Engineer: The target is an SCP domain-containing protein from Hyphomicrobiales: MPRHARPRLLAVLLLSMGLTHCALDAGRRVPPEQITVSTADAAEAATLISRYRTTRGLNAVISDADLNRAAAEQVRAVAERGKLSHGDFSGRMAAYAIAGSAAENLSAGSDTVSGAVVRWQRSPRHNDNLLMKEARRVGLAKASTPGQGYGTYWALVLAQ

The starting nanobody, numbered sequentially along its chain, is: QVQLVESGGGSVQPGGSLRLSCVVSGYSVSSFDMGWFRQVPGKGLEWVSGIGRDGSDTYYADSVKGRFTISQDNAKNTVYLQMNSLKPEDTAMYYCAAPLFDDETGFLRTYWGKGTQVTVSS

Modelled complex:
């Protein structure tokens, strides 16, 4: 198995991808001033995911400040578009590749982080991401758009 | 189940050439971006090259530009890395990787092959 990438390299690449995608779309978007982004749930997410992983024999994960920031940038872009898009993927292969094994789960509509995690657990592909063997760090963020779209969006990033 | 299998590694002298192959099963190479990575023992993982899902956009790390060429063959569901003018610094385990994602449901996961060894020495 490949050795994991250094955390600084992962965070820089994820931030670059998030900023690029946010700047370029036009059309029917939620105005930035109507989007509130928070990482306040990140520690709870790491606890919930660690408990889930350790009962299945996998390593716990820690909340990582750089991954929380990356999740915050991604979830803002998701909320602006109202779509669970991961963005321009051809330009982002380098970022995920340098990080080694990485995963991203997006969702919309859950009121709580625990609700978002349960929803991912019940979806086979999202659950596979929660149980990524190589994962050691996570980042989580929420975007709130009261009265627009699904109202709440979540982004989770898992990495080595 | 997505599976990536690399082959084509080996030993060559400096200035030599090798062609790596990554055979993909479970998904079409034309549906996702693909990339090559390498790792020297005791060092971190380094991105080498990437190719967009339609095969027209290619990307390279500065250290390999002009020497390596990434390509894909959709009929064989295979991605290649042609490595020319090899240097001792290119000695590493080479991996192919693919991001599997679905923008409707919002998951993305990188998948990796097991690697193929490239050794460049006199």

Analyst: All structures and outcomes here come from computation, so they are plausible predictions without experimental confirmation.

Engineer: What happens with P99N/E104D, in the binder's CDR3 loop?

Analyst: The pair is predicted to be helpful, and this design becomes the incumbent. Binder Pro99 rests against target Phe89, whereas Asn99 only grazes target Ser90. Binder residue 104 just brushes target Leu84, as either Glu or Asp. The pose shifts, perhaps because removing proline frees the loop, but the contacts don't explain the gain, and neither swap can be credited alone.

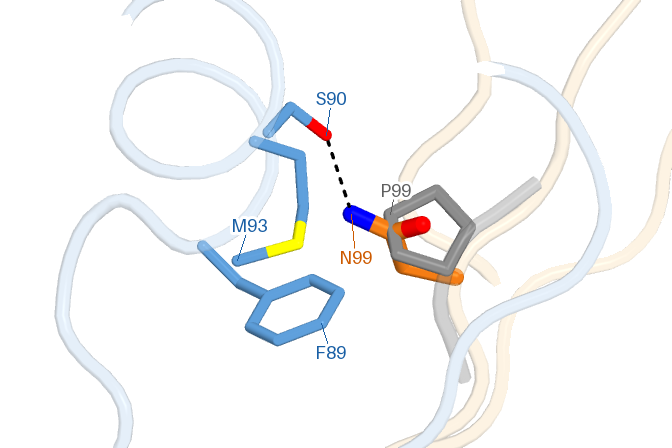
P99N is shown near target Phe89, Ser90 and Met93, with the old side chain gray, the new one orange and target residues blue. Throughout, dashed lines are the polar contacts of just the one model drawn; the text follows the consensus of the predictions, so the two can differ.

Engineer: With those carried forward, what about T110P, further along CDR3?

Analyst: It is predicted to be very harmful. Binder Thr110 touches target Phe89 and Ala102, and hydrogen-bonds to the Ala102 backbone through both its own backbone and its side chain. With proline, no reliable pose emerges. Ala102 lies in a strand, and proline, with its constrained ring and no amide hydrogen, probably cannot pair with it properly.

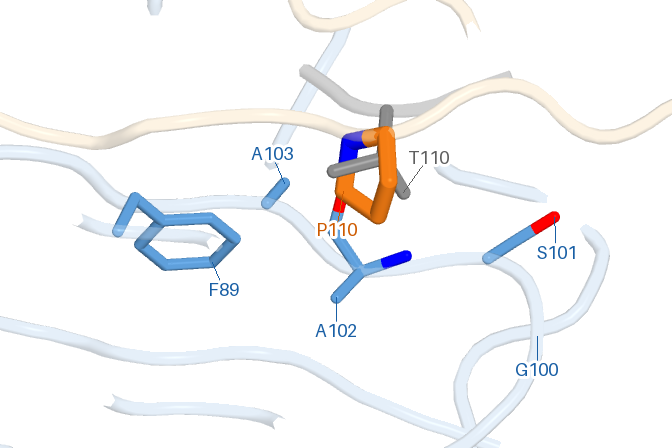
T110P is laid onto the earlier design's pose, near target Phe89, Ala102 and Ala103.

Engineer: How does G106V, in the same loop, fare?

Analyst: The design is predicted to bind far worse. Binder Gly106 pairs backbone to backbone with target Leu106, and its backbone also hydrogen-bonds to target His126. The valine version cannot be placed with confidence. Such a close approach may leave no room for a side chain, or need backbone angles that only glycine adopts easily.

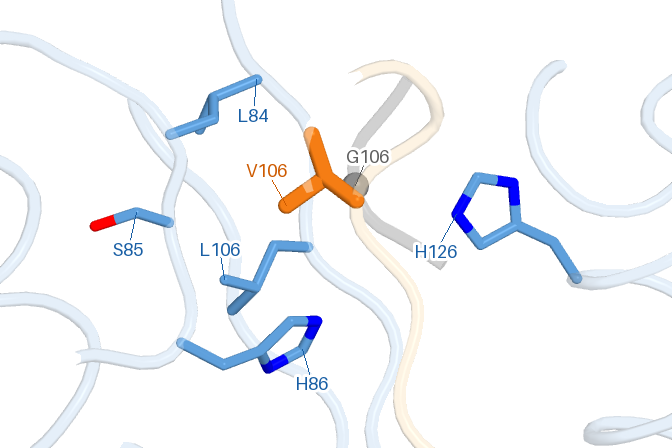
G106V is shown with target His86, Leu106 and His126.

Engineer: What does L108A do, two residues along?

Analyst: That swap is computed to be unfavorable. Binder Leu108 lies against target His86 and Phe89, while its backbone bonds to target Glu104 and Asn129. Alanine keeps these partners in a shifted pose and adds a backbone hydrogen bond to His86. Elsewhere, binder Trp47 meets target His4, and binder Arg109 reaches target Ala103 and the Asp128 backbone. Those additions apparently cannot make up for the nonpolar bulk lost with leucine.

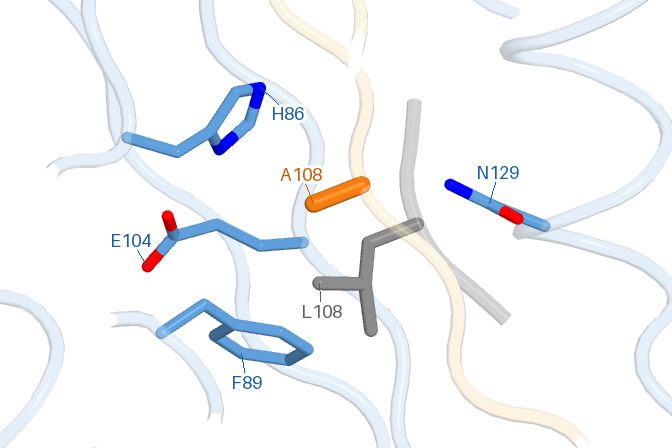
L108A is shown with target His86, Phe89, Glu104 and Asn129.

Engineer: And T105S, also in CDR3?

Analyst: It is predicted to be harmless but brings no clear gain, so the incumbent keeps Thr105. The pose moves, yet either residue hydrogen-bonds to target His126 through its backbone. That likely explains why threonine's methyl group is dispensable.

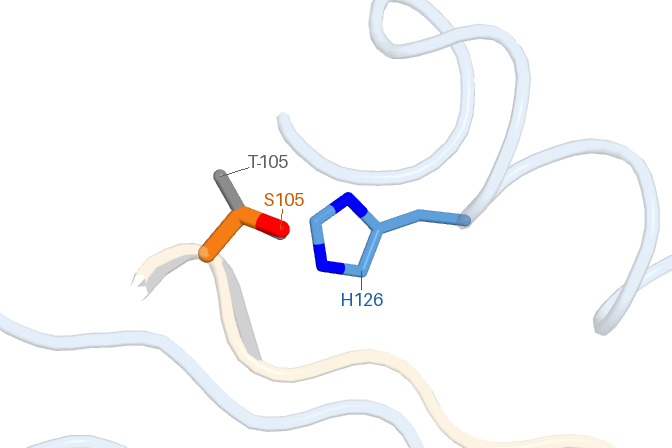
T105S is shown beside target His126.

Engineer: What is the result of G106F?

Analyst: The prediction is that it is severely harmful. No dependable pose remains to preserve the bonds from binder Gly106 to target Leu106 and His126. Phenylalanine lacks valine's branching next to the backbone yet fares similarly, which suggests that the difficulty lies in giving up glycine at all.

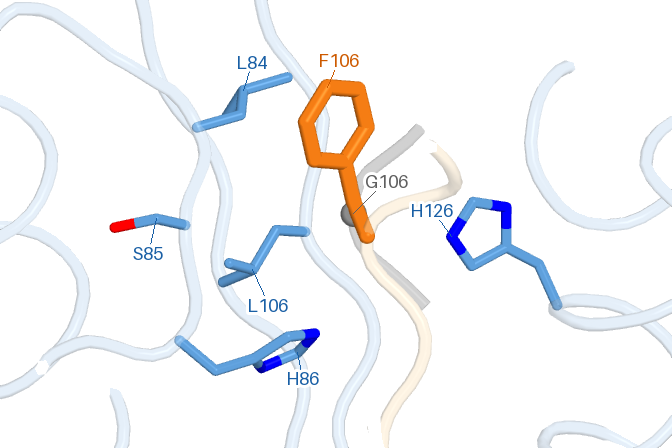
G106F is shown with target His86, Leu106 and His126.

Engineer: How about F107R, next door?

Analyst: It is computed to be highly unfavorable. Binder Phe107 sits against Arg125 and His126 on a target helix, with its backbone bonded to target His86. The arginine design has no trustworthy placement. A flat ring can lie well against those side chains, whereas a flexible, positive one probably loses that fit and may be repelled by Arg125.

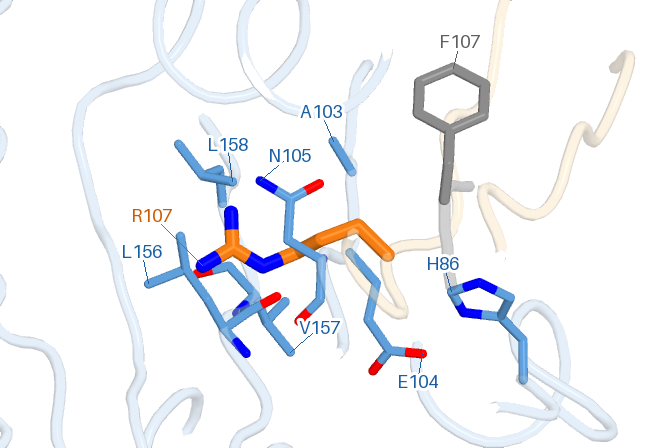
F107R is laid onto the earlier design's pose, with target His86, Glu104 and Asn105 among the residues drawn.

Engineer: What comes of L108Q?

Analyst: Far worse binding is predicted. Binder Gln108 retains leucine's contacts with target His86 and Phe89 and its backbone bonds to target Glu104 and Asn129. The pose shifts, adding a backbone bond to His86 and contact between binder Arg109 and target Ala103. The contacts alone don't account for the drop, but burying a polar amide beside Phe89 is plausibly costly.

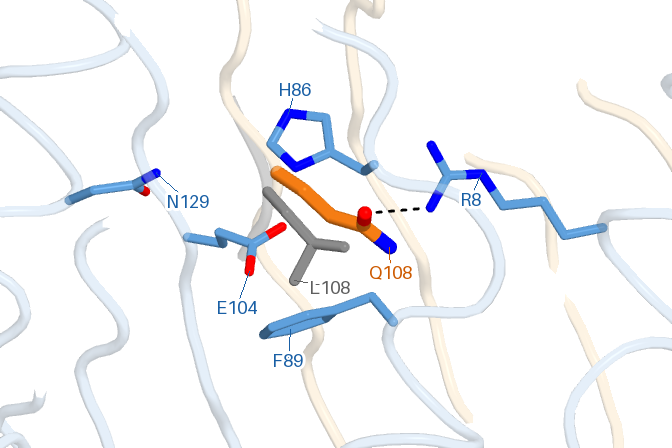
L108Q is shown with target Arg8, His86, Phe89, Glu104 and Asn129.

Engineer: What about R109F, the following CDR3 position?

Analyst: This is predicted to be very harmful. In the incumbent, binder Arg109 lies along target Met132, while the phenylalanine design yields no convincing pose. An aromatic ring could suit methionine, but target Asp128, Asn129 and Glu134 are nearby, and this polar, acidic setting probably prefers arginine.

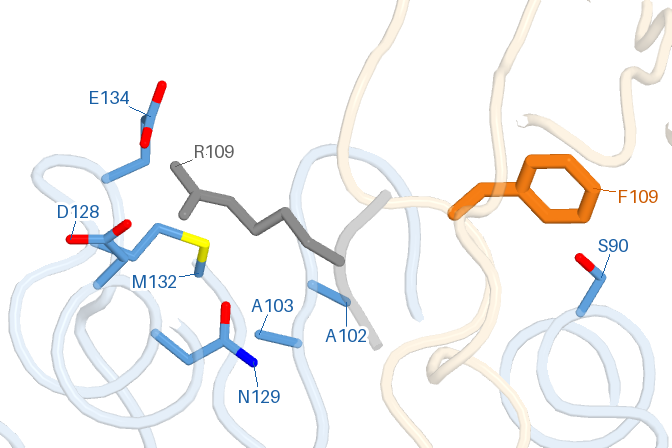
R109F is laid onto the earlier design's pose, near target Asp128, Asn129, Met132 and Glu134.

Engineer: And R109K?

Analyst: Lysine is computed to be unfavorable, though less so than phenylalanine. It still touches target Met132, in an altered pose. Positive charge is evidently not enough, and arginine's greater reach or broad hydrogen-bonding tip may matter too.

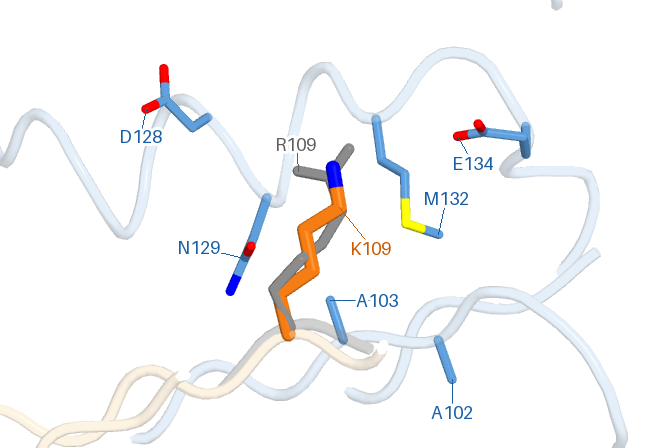
R109K is shown with target Asp128, Asn129, Met132 and Glu134.

Engineer: Where does L108V leave the design?

Analyst: It is predicted to bind worse. Binder Val108 keeps leucine's contacts and backbone bonds, and also leans on target Glu104. Binder Arg109 gains target Ala103, while binder Thr110 loses target Phe89. Taken with alanine and glutamine, this suggests that the site needs both leucine's length and its nonpolar character.

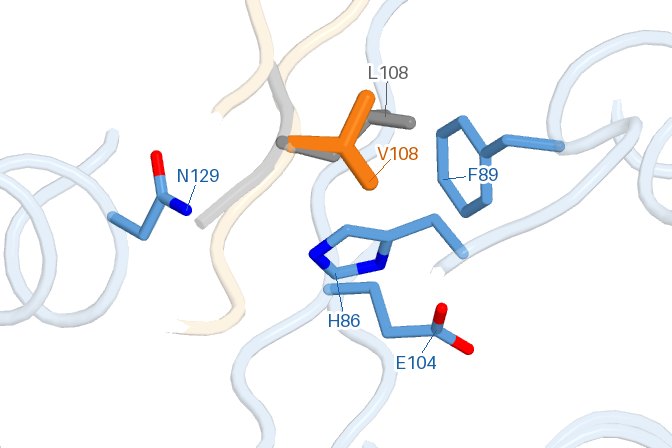
L108V is shown with target His86, Phe89, Glu104 and Asn129.

Engineer: What does T110F do?

Analyst: The swap is computed to be favorable, giving a new incumbent. Binder Phe110 gives up threonine's side-chain hydrogen bond, but keeps the backbone pairing with target Ala102, still touches Ala102 and Phe89, and now reaches target Met93. As the pose shifts, binder Phe37 in the framework meets target Ser90, binder Leu108 rests on target Glu104, and binder Arg109 hydrogen-bonds to target Asn129. Binder Phe107 loses its packing against target His126. Covering the nonpolar face of the helix bearing Phe89 and Met93 seems worth more than the hydroxyl.

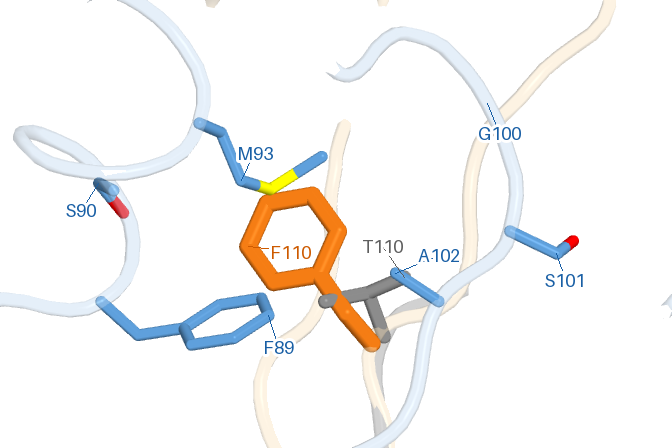
T110F is shown with target Phe89, Ser90, Met93 and Ala102.

Engineer: Starting from that design, what about F110L?

Analyst: It is predicted to bind better and takes over as the incumbent. Binder Leu110 no longer touches target Phe89, but holds on to target Met93 and Ala102, including the backbone pairing. Binder Phe37 moves from target Ser90 to Met93. The smaller, more flexible leucine may let loop and framework close around that methionine together.

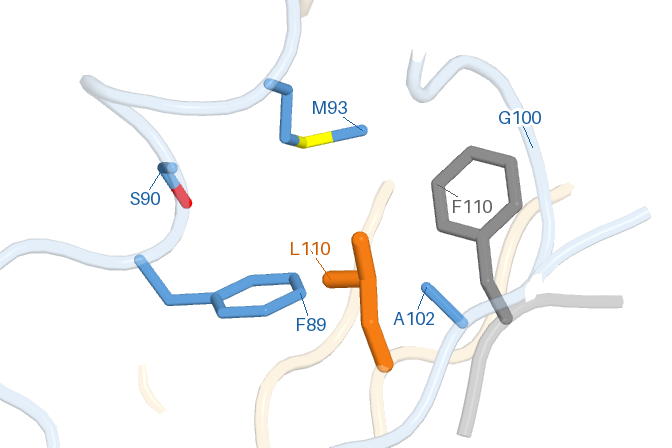
F110L is shown with target Phe89, Ser90, Met93 and Ala102.

Engineer: How does L108A fare with Leu110 in place?

Analyst: It is again predicted to be harmful. Binder Ala108 still touches target His86 and Phe89, keeps its backbone bonds and adds one to His86, but loses leucine's packing against target Glu104. The pose shifts, and binder Phe37 and Trp112 both leave target Met93. Instead, Phe37 meets target Ser90 and Ala94, and binder Leu45 also touches Ala94. Leu108 may therefore help position the framework as well as fill its own site.

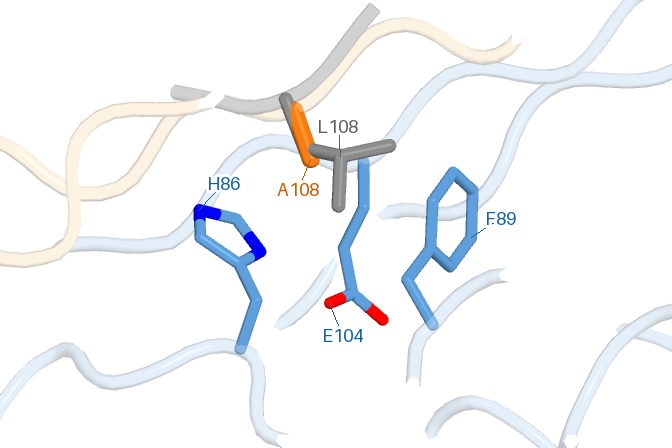
L108A is shown with target His86, Phe89 and Glu104.

Engineer: What about S31D, over in CDR1?

Analyst: It is predicted to be harmless, with no real benefit, so the incumbent stands. Neither Ser31 nor Asp31 of the binder makes lasting contact with the target, which probably explains the indifference. A new contact between binder Trp47 and target Pro2 makes no evident difference.

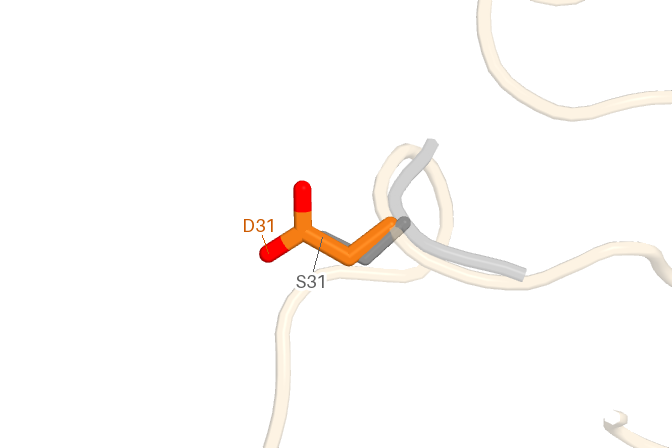
S31D is shown with no target residue close enough to draw.

Engineer: And R109T, back in CDR3?

Analyst: That design is computed to be strongly unfavorable. Binder Thr109 preserves arginine's hydrogen bond to target Asn129 but loses target Met132. In the shifted pose, binder Phe37 and Leu110 leave target Met93, and binder Phe107 leaves Asn129, although binder Tyr27 gains packing against target Arg125. Lysine remains the least damaging replacement, consistent with a need for length and positive charge.

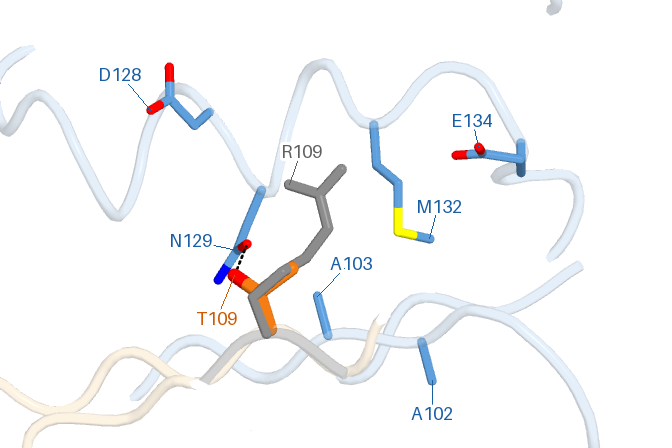
R109T is shown with target Asp128, Asn129, Met132 and Glu134.

Engineer: Which design is best overall?

Analyst: The incumbent, with P99N/E104D/T110L relative to the start. It is predicted to bind far better than the starting nanobody, with a confidently modelled interface. Its sequence is: QVQLVESGGGSVQPGGSLRLSCVVSGYSVSSFDMGWFRQVPGKGLEWVSGIGRDGSDTYYADSVKGRFTISQDNAKNTVYLQMNSLKPEDTAMYYCAANLFDDDTGFLRLYWGKGTQVTVSS

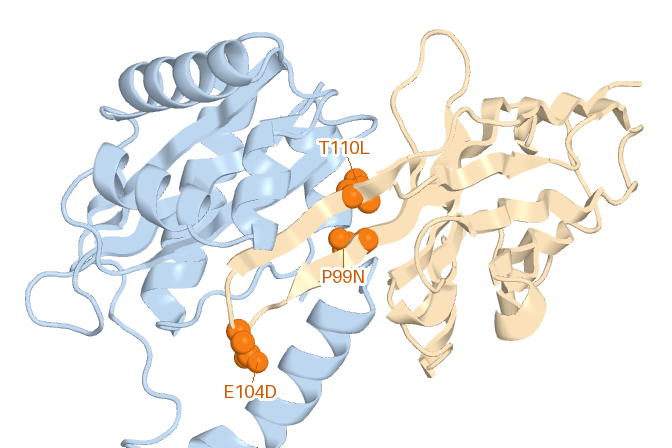
The whole final complex is shown with the target pale blue, the binder pale orange and the side chains that differ from the start as orange spheres.

Engineer: What does this target want from a binder?

Analyst: The predictions favor a CDR3 whose backbone pairs with the target strand at Ala102, Glu104 and Leu106. Along that loop, they favor glycine at binder 106, an aromatic ring at 107 against target Arg125, leucine at 108 against target His86 and Phe89, and arginine at 109 beside target Asn129 and Met132. Binder 110 does best with a sizeable nonpolar side chain, leucine ahead of phenylalanine, joining framework Phe37 and Trp112 on target Met93.

Binder Asp103 also contacts target Ser85 and His86, and binder Tyr27 bonds to target Arg125, though neither is varied here. Asn99 and Asp104 are favored as a pair, while Ser105 and Asp31 are merely tolerated. The predictions argue against added bulk at 106, arginine at 107, smaller or polar residues at 108, replacing Arg109 even with lysine, and proline at 110.